# Editing a minibinder against a bacterial DUF4329 protein

The target is a bacterial DUF4329 domain-containing protein, possibly just one domain of it: MQDGGEADVGRQIAVLAMFGLMACASAGGAQAPKQRGSDAARSNSAAVRAAEAVVVAPEVLEGWRFLYQFITEVEFVLCLEGEQREDGVLYIDGFRLARMEEASISSVRYQPCQGPRYVGTAHNHPPVEGAGNLCYRSVPDRQSFEMDPRAIVDVVLCGEDKHLWVLKDGRTGGRGLDPE

The starting design is a 72-residue minibinder: MLEKLFELFDAIQKYSIEDYKIYAGKPSKDPDTGEPVQKLAFKDKKTGEIVAIISVYDDDEGFSFEVEDFLE

Computed backbone of the complex, before any changes:
């Protein structure tokens, strides 16, 4: 897959700027397409939760906020812990800082996450002056997720109270996202 | 500034193991100095006991932090 060679902002929003890009499955800030029919069978009381395919525990959200606001000079990776429950909802109830080998403002190398409760990773897009929407996934981000058979979810931390999550089936969601 | 950040990473990574769960506290102020502080607590999943606390302070040079380790 090509990387486009653009600045990290352009590459970080590769879905928007082809040259880092990757017109990307989510292409151009489009939100997730229609929901999968698989959730219809759980329409009873779970219907209220069908729009929340991923639930993040409050203590995890506070941890994400903490780390995002203090760690602004590099990308970091969190190994997320949780479980997918019988209602089909993924519950993220913990995280650990991945063992990172190198990190920069636009990239990070880390040792694979381990553990029986691992459900995926979160990484941050640090705020950069002049950068627009940070809630997007680059081609490398998408490729890493697709190549990890143990990952259920991929999360981008893009603000103190903002994140984007994506599931293997293409569903997306998050917190603080702009309605586009 | 990166040196301090990687020292913070090392401190967090020391306690980032499967046996522990991480909790972040709300921003508060240090009772002695009045400086803004936020804390990460690491709790043993089996016993429920806090095994470490990392307190991060915001200062003129960026940040500083302290580690309280309750392990032997």

The site includes a target helix bearing Glu59, Glu62, Phe66 and Phe70, the loop from Ile71 to Val74, and the stretch from Phe95 to Met100. All structures and binding outcomes here are computed rather than measured. Each trial edits the working design, the best so far, and is compared with it.

## Y23M

The binder's Tyr23, on its first strand, lies against target Glu59. What does Y23M do to the predicted strength of the complex?

It weakens it. Methionine makes no steady target contact, perhaps because a flexible chain covers Glu59 less well than a broad ring in this design. Tyr23 stays.

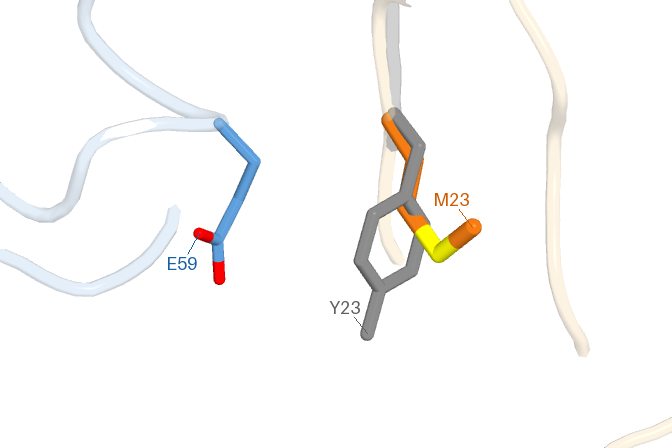
Y23M beside target Glu59, with the old side chain gray, the new one orange and target residues blue. Only one of the repeated predictions is pictured each time, with dashes for its possible hydrogen bonds; the text follows the consensus of the predictions, so the two can differ.

## D58E

Asp58, on the binder's fourth strand, has no lasting target contact. Does D58E sacrifice binding strength?

No, predicted strength is preserved. The longer glutamate reaches target Phe70, but an acidic side chain probably gains little against an aromatic ring. Asp58 stays.

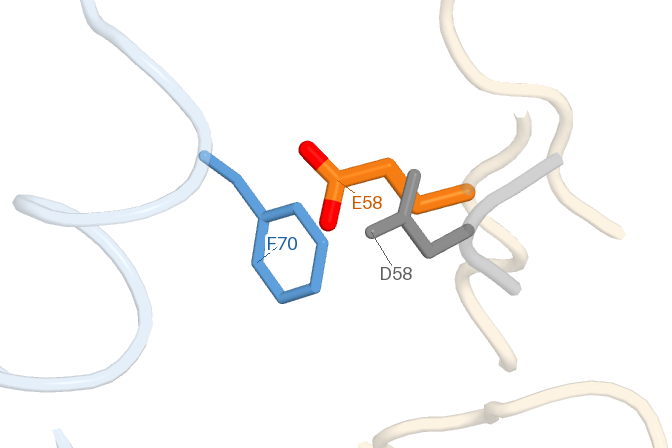
D58E with target Phe70.

## I17M/K39S

The binder's loop residue Ile17 grazes target Arg96, and its third-strand Lys39 grazes target Phe66. Claim: I17M/K39S binds better than the working design. Agree or disagree?

Disagree; the two are predicted to be about equal. Met17 brushes target Arg96 and Arg99, and Ser39 still skims Phe66. Both positions seem peripheral, and neither edit is kept.

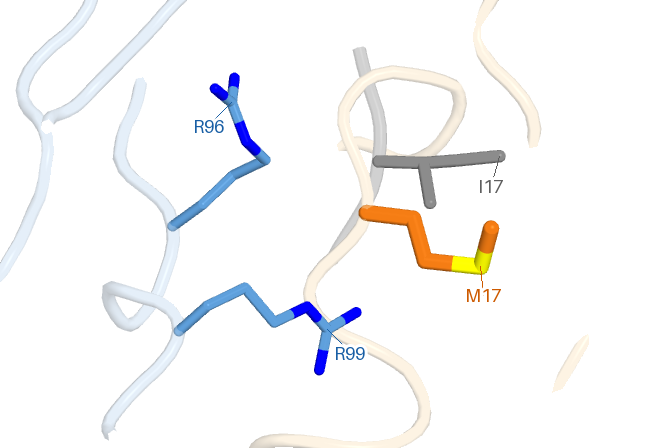
I17M with target Arg96 and Arg99.

## I17F/L40F

Binder Ile17 lightly touches target Arg96, while Leu40, on the third strand, rests on target Phe66. Should I17F/L40F be considered a gain-of-binding variant?

No, it is predicted to lose a great deal of binding, and no reliable bound arrangement emerges. A ring at 40 may crowd Phe66, but the trial cannot separate the two edits. Both are dropped.

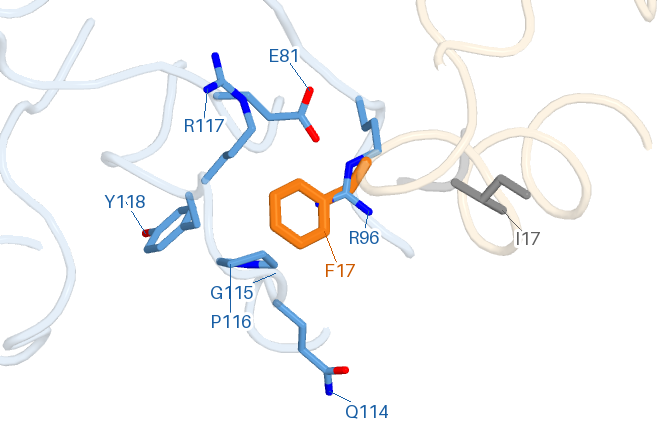
I17F laid onto the earlier design's pose, with target residues including Glu81, Arg96, Pro116 and Arg117.

## S16K/E18K

In the loop after the binder's first helix, Ser16 touches target Arg96 and hydrogen-bonds to the backbone of target Leu97. Binder Glu18 lies against target Pro116. What does S16K/E18K do to the strength of the complex?

It weakens it greatly in the prediction, leaving the binder's placement uncertain. Losing serine's short hydrogen bond could be responsible, as could adding positive charge near target Arg96. Neither lysine is kept.

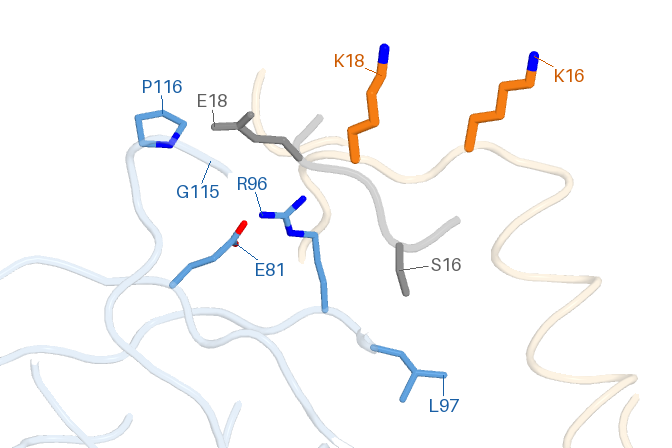
S16K/E18K laid onto the earlier design's pose, with target Glu81, Arg96, Leu97, Gly115 and Pro116.

## A24G

Ala24, on the binder's first strand, sits against target Glu62. Does A24G sacrifice binding strength?

Yes, predicted strength falls. Gly24 forms a backbone hydrogen bond with target Glu59, but binder Ser16 loses its bond to target Leu97, and binder Glu18 leaves target Pro116. Removing the methyl group may let this design settle differently. Ala24 stays.

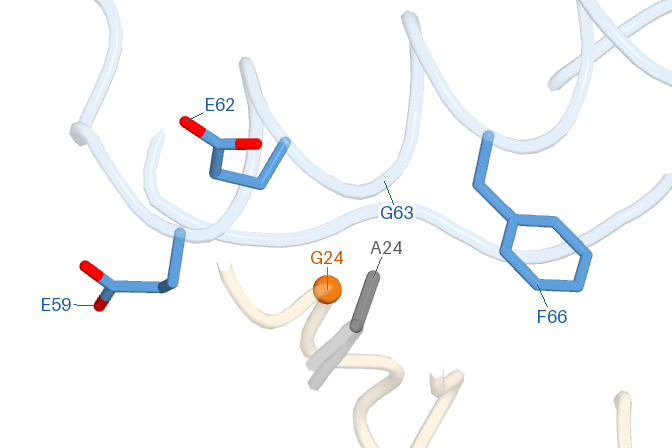
A24G with target Glu59, Glu62, Gly63 and Phe66.

## I12V/F65V

Ile12, in the binder's first helix, presses on target Leu97; Phe65, on its fifth strand, makes no steady target contact. Claim: I12V/F65V is a better binder than the working design. Agree or disagree?

Agree, it is predicted to bind far better. Val12 touches target Leu67 as well as Leu97, while Val65 remains off the interface. Binder Leu8 now meets target Phe66 and Phe70, and binder Gln13 gains a backbone hydrogen bond with target Arg99, although the contacts with target Val74 from Phe9 and Pro116 from Glu18 disappear.

The smaller side chains may let the helix seat better on the hydrophobic surface, but neither edit can be credited alone. This variant becomes the working design.

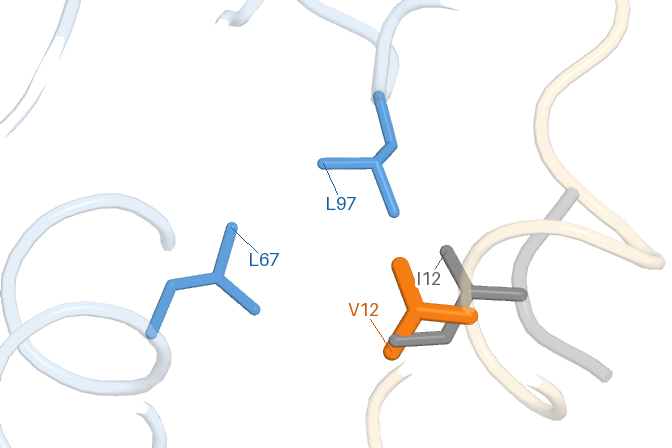
I12V with target Leu67 and Leu97.

## F9L

Phe9, in the binder's first helix, nestles against target Ile71, Leu97 and Met100. Should F9L be considered a gain-of-binding variant?

Yes, it gains predicted binding. Leucine keeps the same partners and may fit these aliphatic side chains more comfortably than a rigid ring. Binder Gln13 now hydrogen-bonds to the backbone of target Leu97, while the binder's backbone bonds with target Arg99 and the contact between Val12 and target Leu67 lapse. F9L joins the working design.

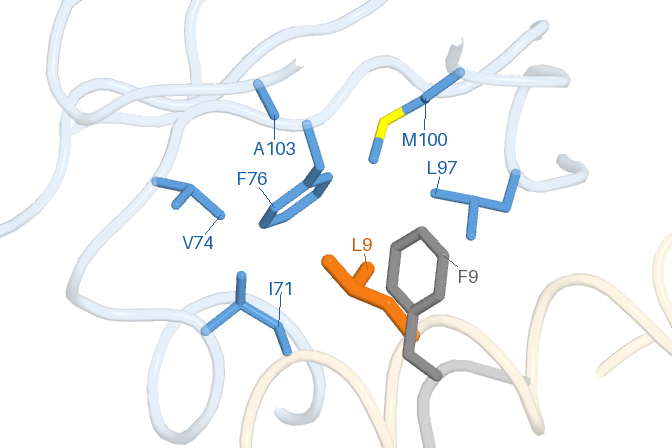
F9L among target Ile71, Val74, Phe76, Leu97, Met100 and Ala103.

## L9V/A24D

Binder Leu9 contacts target Ile71, Leu97 and Met100, and binder Ala24 now touches both Glu62 and Phe66 on the target. What does L9V/A24D do to the predicted strength of the complex?

It weakens it sharply, and the binder shifts. Val9 no longer reaches Met100, Asp24 holds no steady contact, and binder Gln13 and Lys21 lose their hydrogen bonds to the target backbone. Valine may be too short, aspartate may be repelled by Glu62, or both. The pair is discarded.

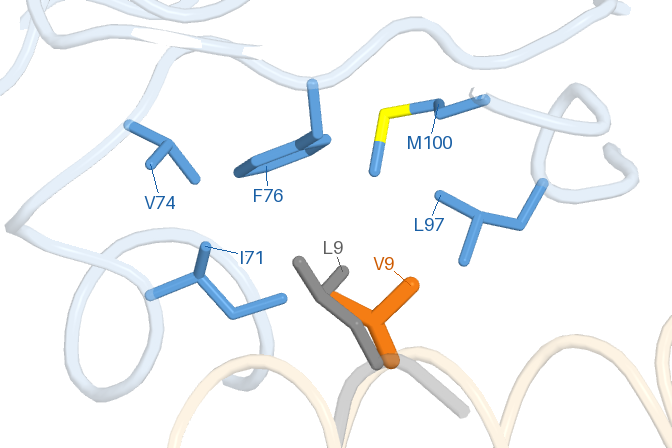
L9V with target Ile71, Val74, Phe76, Leu97 and Met100.

## Q13N/L40E

The binder's helical Gln13 leans on target Leu97 and hydrogen-bonds to its backbone, while binder Leu40 covers target Phe66. Does Q13N/L40E sacrifice binding strength?

Yes, predicted strength drops steeply, with no dependable placement for the binder. Asparagine may fall short of the backbone, and glutamate would put a charge against a hydrophobic ring. Either could account for the loss, and neither is kept.

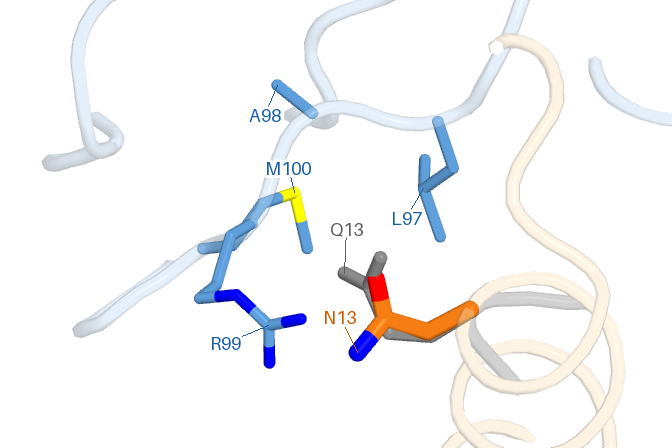
Q13N laid onto the earlier design's pose, with target Leu97, Ala98, Arg99 and Met100.

## K26P

Lys26, in a binder loop, has no persistent target contact. Claim: K26P binds better than the working design. Agree or disagree?

Disagree; predicted binding is about equal. Proline also stays clear of the target, and the loop apparently accepts its rigidity. Lys26 stays.

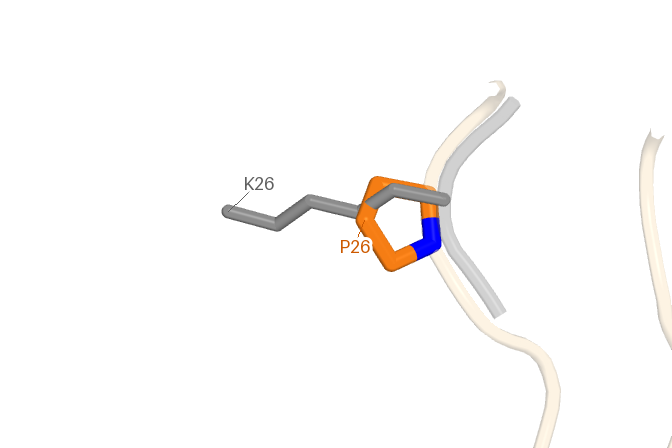
K26P, with no target residue close enough to be drawn.

## I17E

Binder Ile17 only skims target Arg96. Should I17E be considered a gain-of-binding variant?

No, the predicted effect is neutral. Glutamate brushes target Arg96 and Arg99 without forming a salt bridge, so opposite charges in loose proximity seem to offer little. The edit is not adopted.

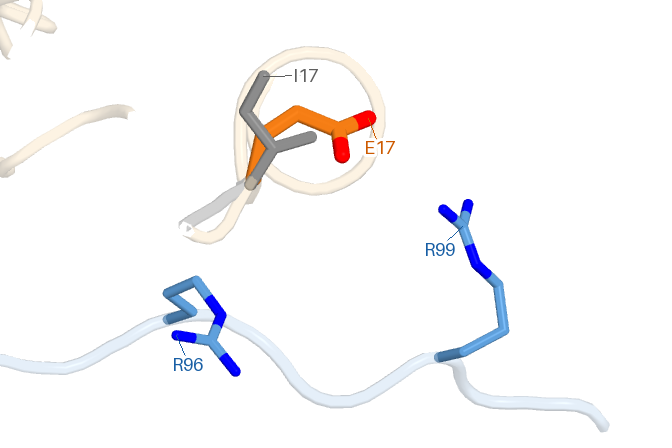
I17E with target Arg96 and Arg99.

## A24G with Leu9, Val12 and Val65 in place

Binder Ala24 rests on target Glu62 and Phe66. What does A24G do to the strength of this complex?

Nothing notable, in the prediction. Glycine grazes target Glu62 and Gly63, and binder Lys26 comes against Glu62. Binder Ser16 keeps its hydrogen bond this time, which may explain why an edit that hurt earlier is now tolerated. Ala24 stays.

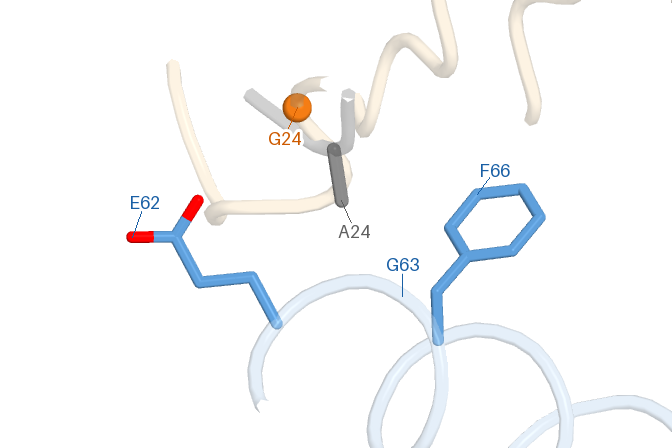
A24G with target Glu62, Gly63 and Phe66.

## I17Y

Binder Ile17 sits at the fringe of target Arg96. Does I17Y sacrifice binding strength?

No, predicted strength holds. Tyrosine lies against target Arg99 without an evident benefit, and Ile17 stays. That a ring fits here points toward L40F as the trouble in I17F/L40F, though that trial used the starting design.

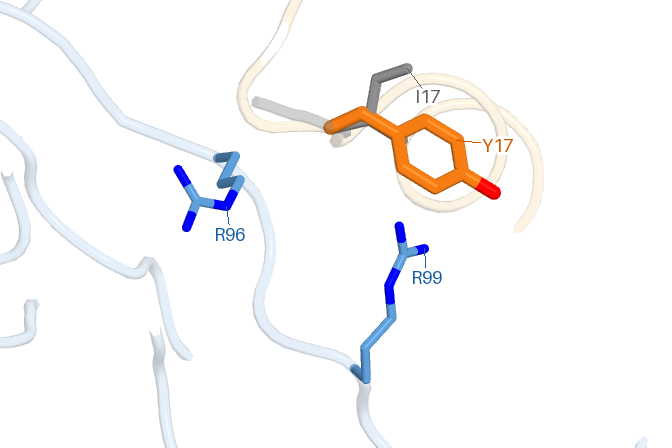
I17Y with target Arg96 and Arg99.

## F6L

Phe6, in the binder's first helix, touches target Val74. Claim: F6L is a better binder than the working design. Agree or disagree?

Disagree; they are predicted to bind about equally. Leucine makes no steady target contact, and binder Leu2 leaves target Glu73, while binder Ile22 picks up target Arg96. This end of the helix seems to contribute modestly. Phe6 stays.

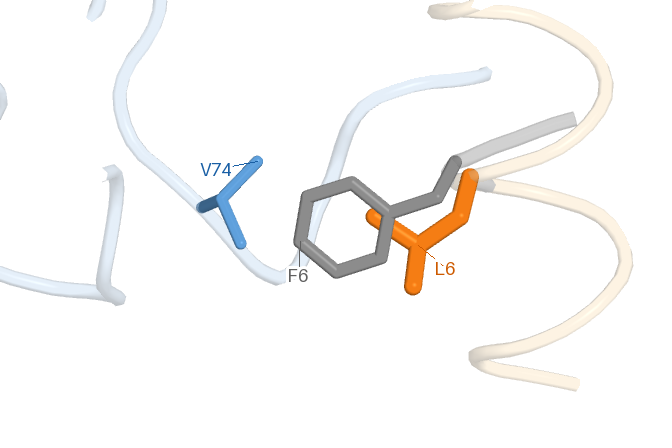
F6L with target Val74.

## L5I/Y23M

The binder's helical Leu5 contacts target Ile71, Glu73 and Val74, and its Tyr23 lies on target Glu59. Should L5I/Y23M be considered a gain-of-binding variant?

No, predicted binding is essentially unchanged. Ile5 keeps Ile71 and Glu73 but loses Val74, and Met23 again has no lasting contact. Y23M alone hurt earlier, so either the improved interface depends less on tyrosine or L5I compensates. Neither edit is carried forward.

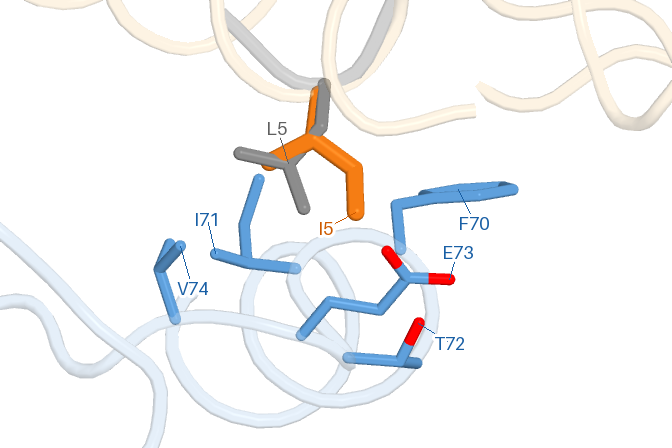
L5I with target Phe70, Ile71, Thr72, Glu73 and Val74.

## K39W

Binder Lys39 just brushes target Phe66. What does K39W do to the predicted strength of the complex?

Nothing notable. Tryptophan touches Phe66 as lightly as lysine and serine do. Neighboring side chains on a strand point to opposite faces, so with binder Gln38 and Leu40 facing Phe66, position 39 probably points away. Lys39 stays.

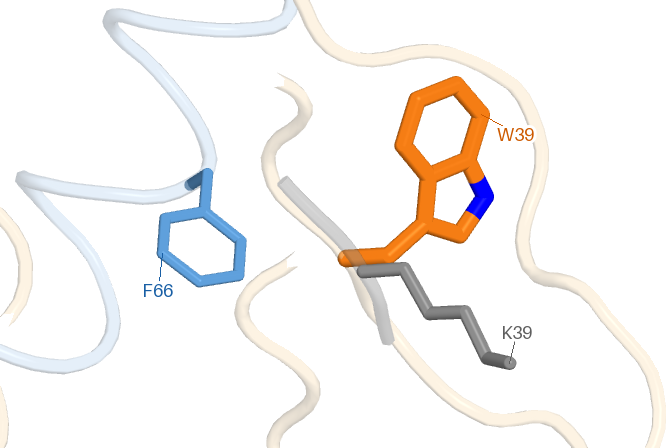
K39W with target Phe66.

## What this target wants from a binder

The best design overall carries F9L/I12V/F65V and is predicted to bind far better than the start, with a confidently modelled interface: MLEKLFELLDAVQKYSIEDYKIYAGKPSKDPDTGEPVQKLAFKDKKTGEIVAIISVYDDDEGFSVEVEDFLE

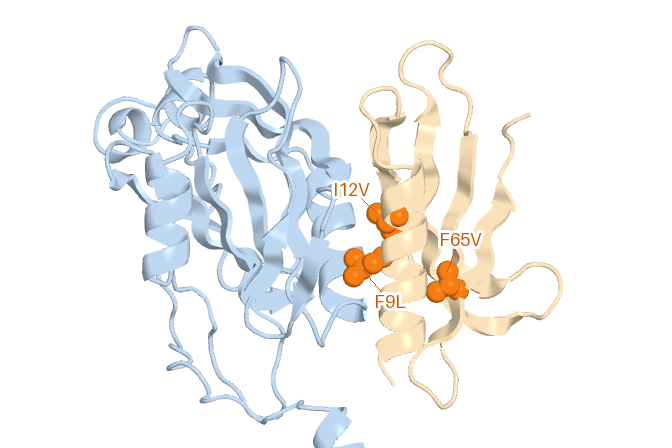
The final complex, with the target pale blue, the binder pale orange and the side chains that differ from the start as orange spheres.

The predictions favor a binder helix that lays moderately sized aliphatic side chains on target Phe70, Ile71, Leu97 and Met100. Binder Leu8, Leu9 and Val12 do this, with leucine preferred to phenylalanine at 9 and Val12 supported only together with Val65. Binder Gln38, Leu40, Val56 and Phe63 cover the target's aromatic patch at Phe66 and Phe70.

Polar contacts flank this packing, though no trial tests them singly. Binder Gln13 and Ser16 hydrogen-bond to the backbone of target Leu97, and binder Lys21 and Lys45 form salt bridges with target Glu59 and Glu81, respectively. Tyrosine at binder position 23 and alanine at 24 are the safer choices, while 6, 17, 26, 39 and 58 tolerate substitution with no predicted gain.

The predictions argue against bulk or charge at binder position 40, lysines at 16 and 18, shorter side chains at 9 and 13, and an acid at 24. Each warning comes from paired edits, so the individual blame remains uncertain.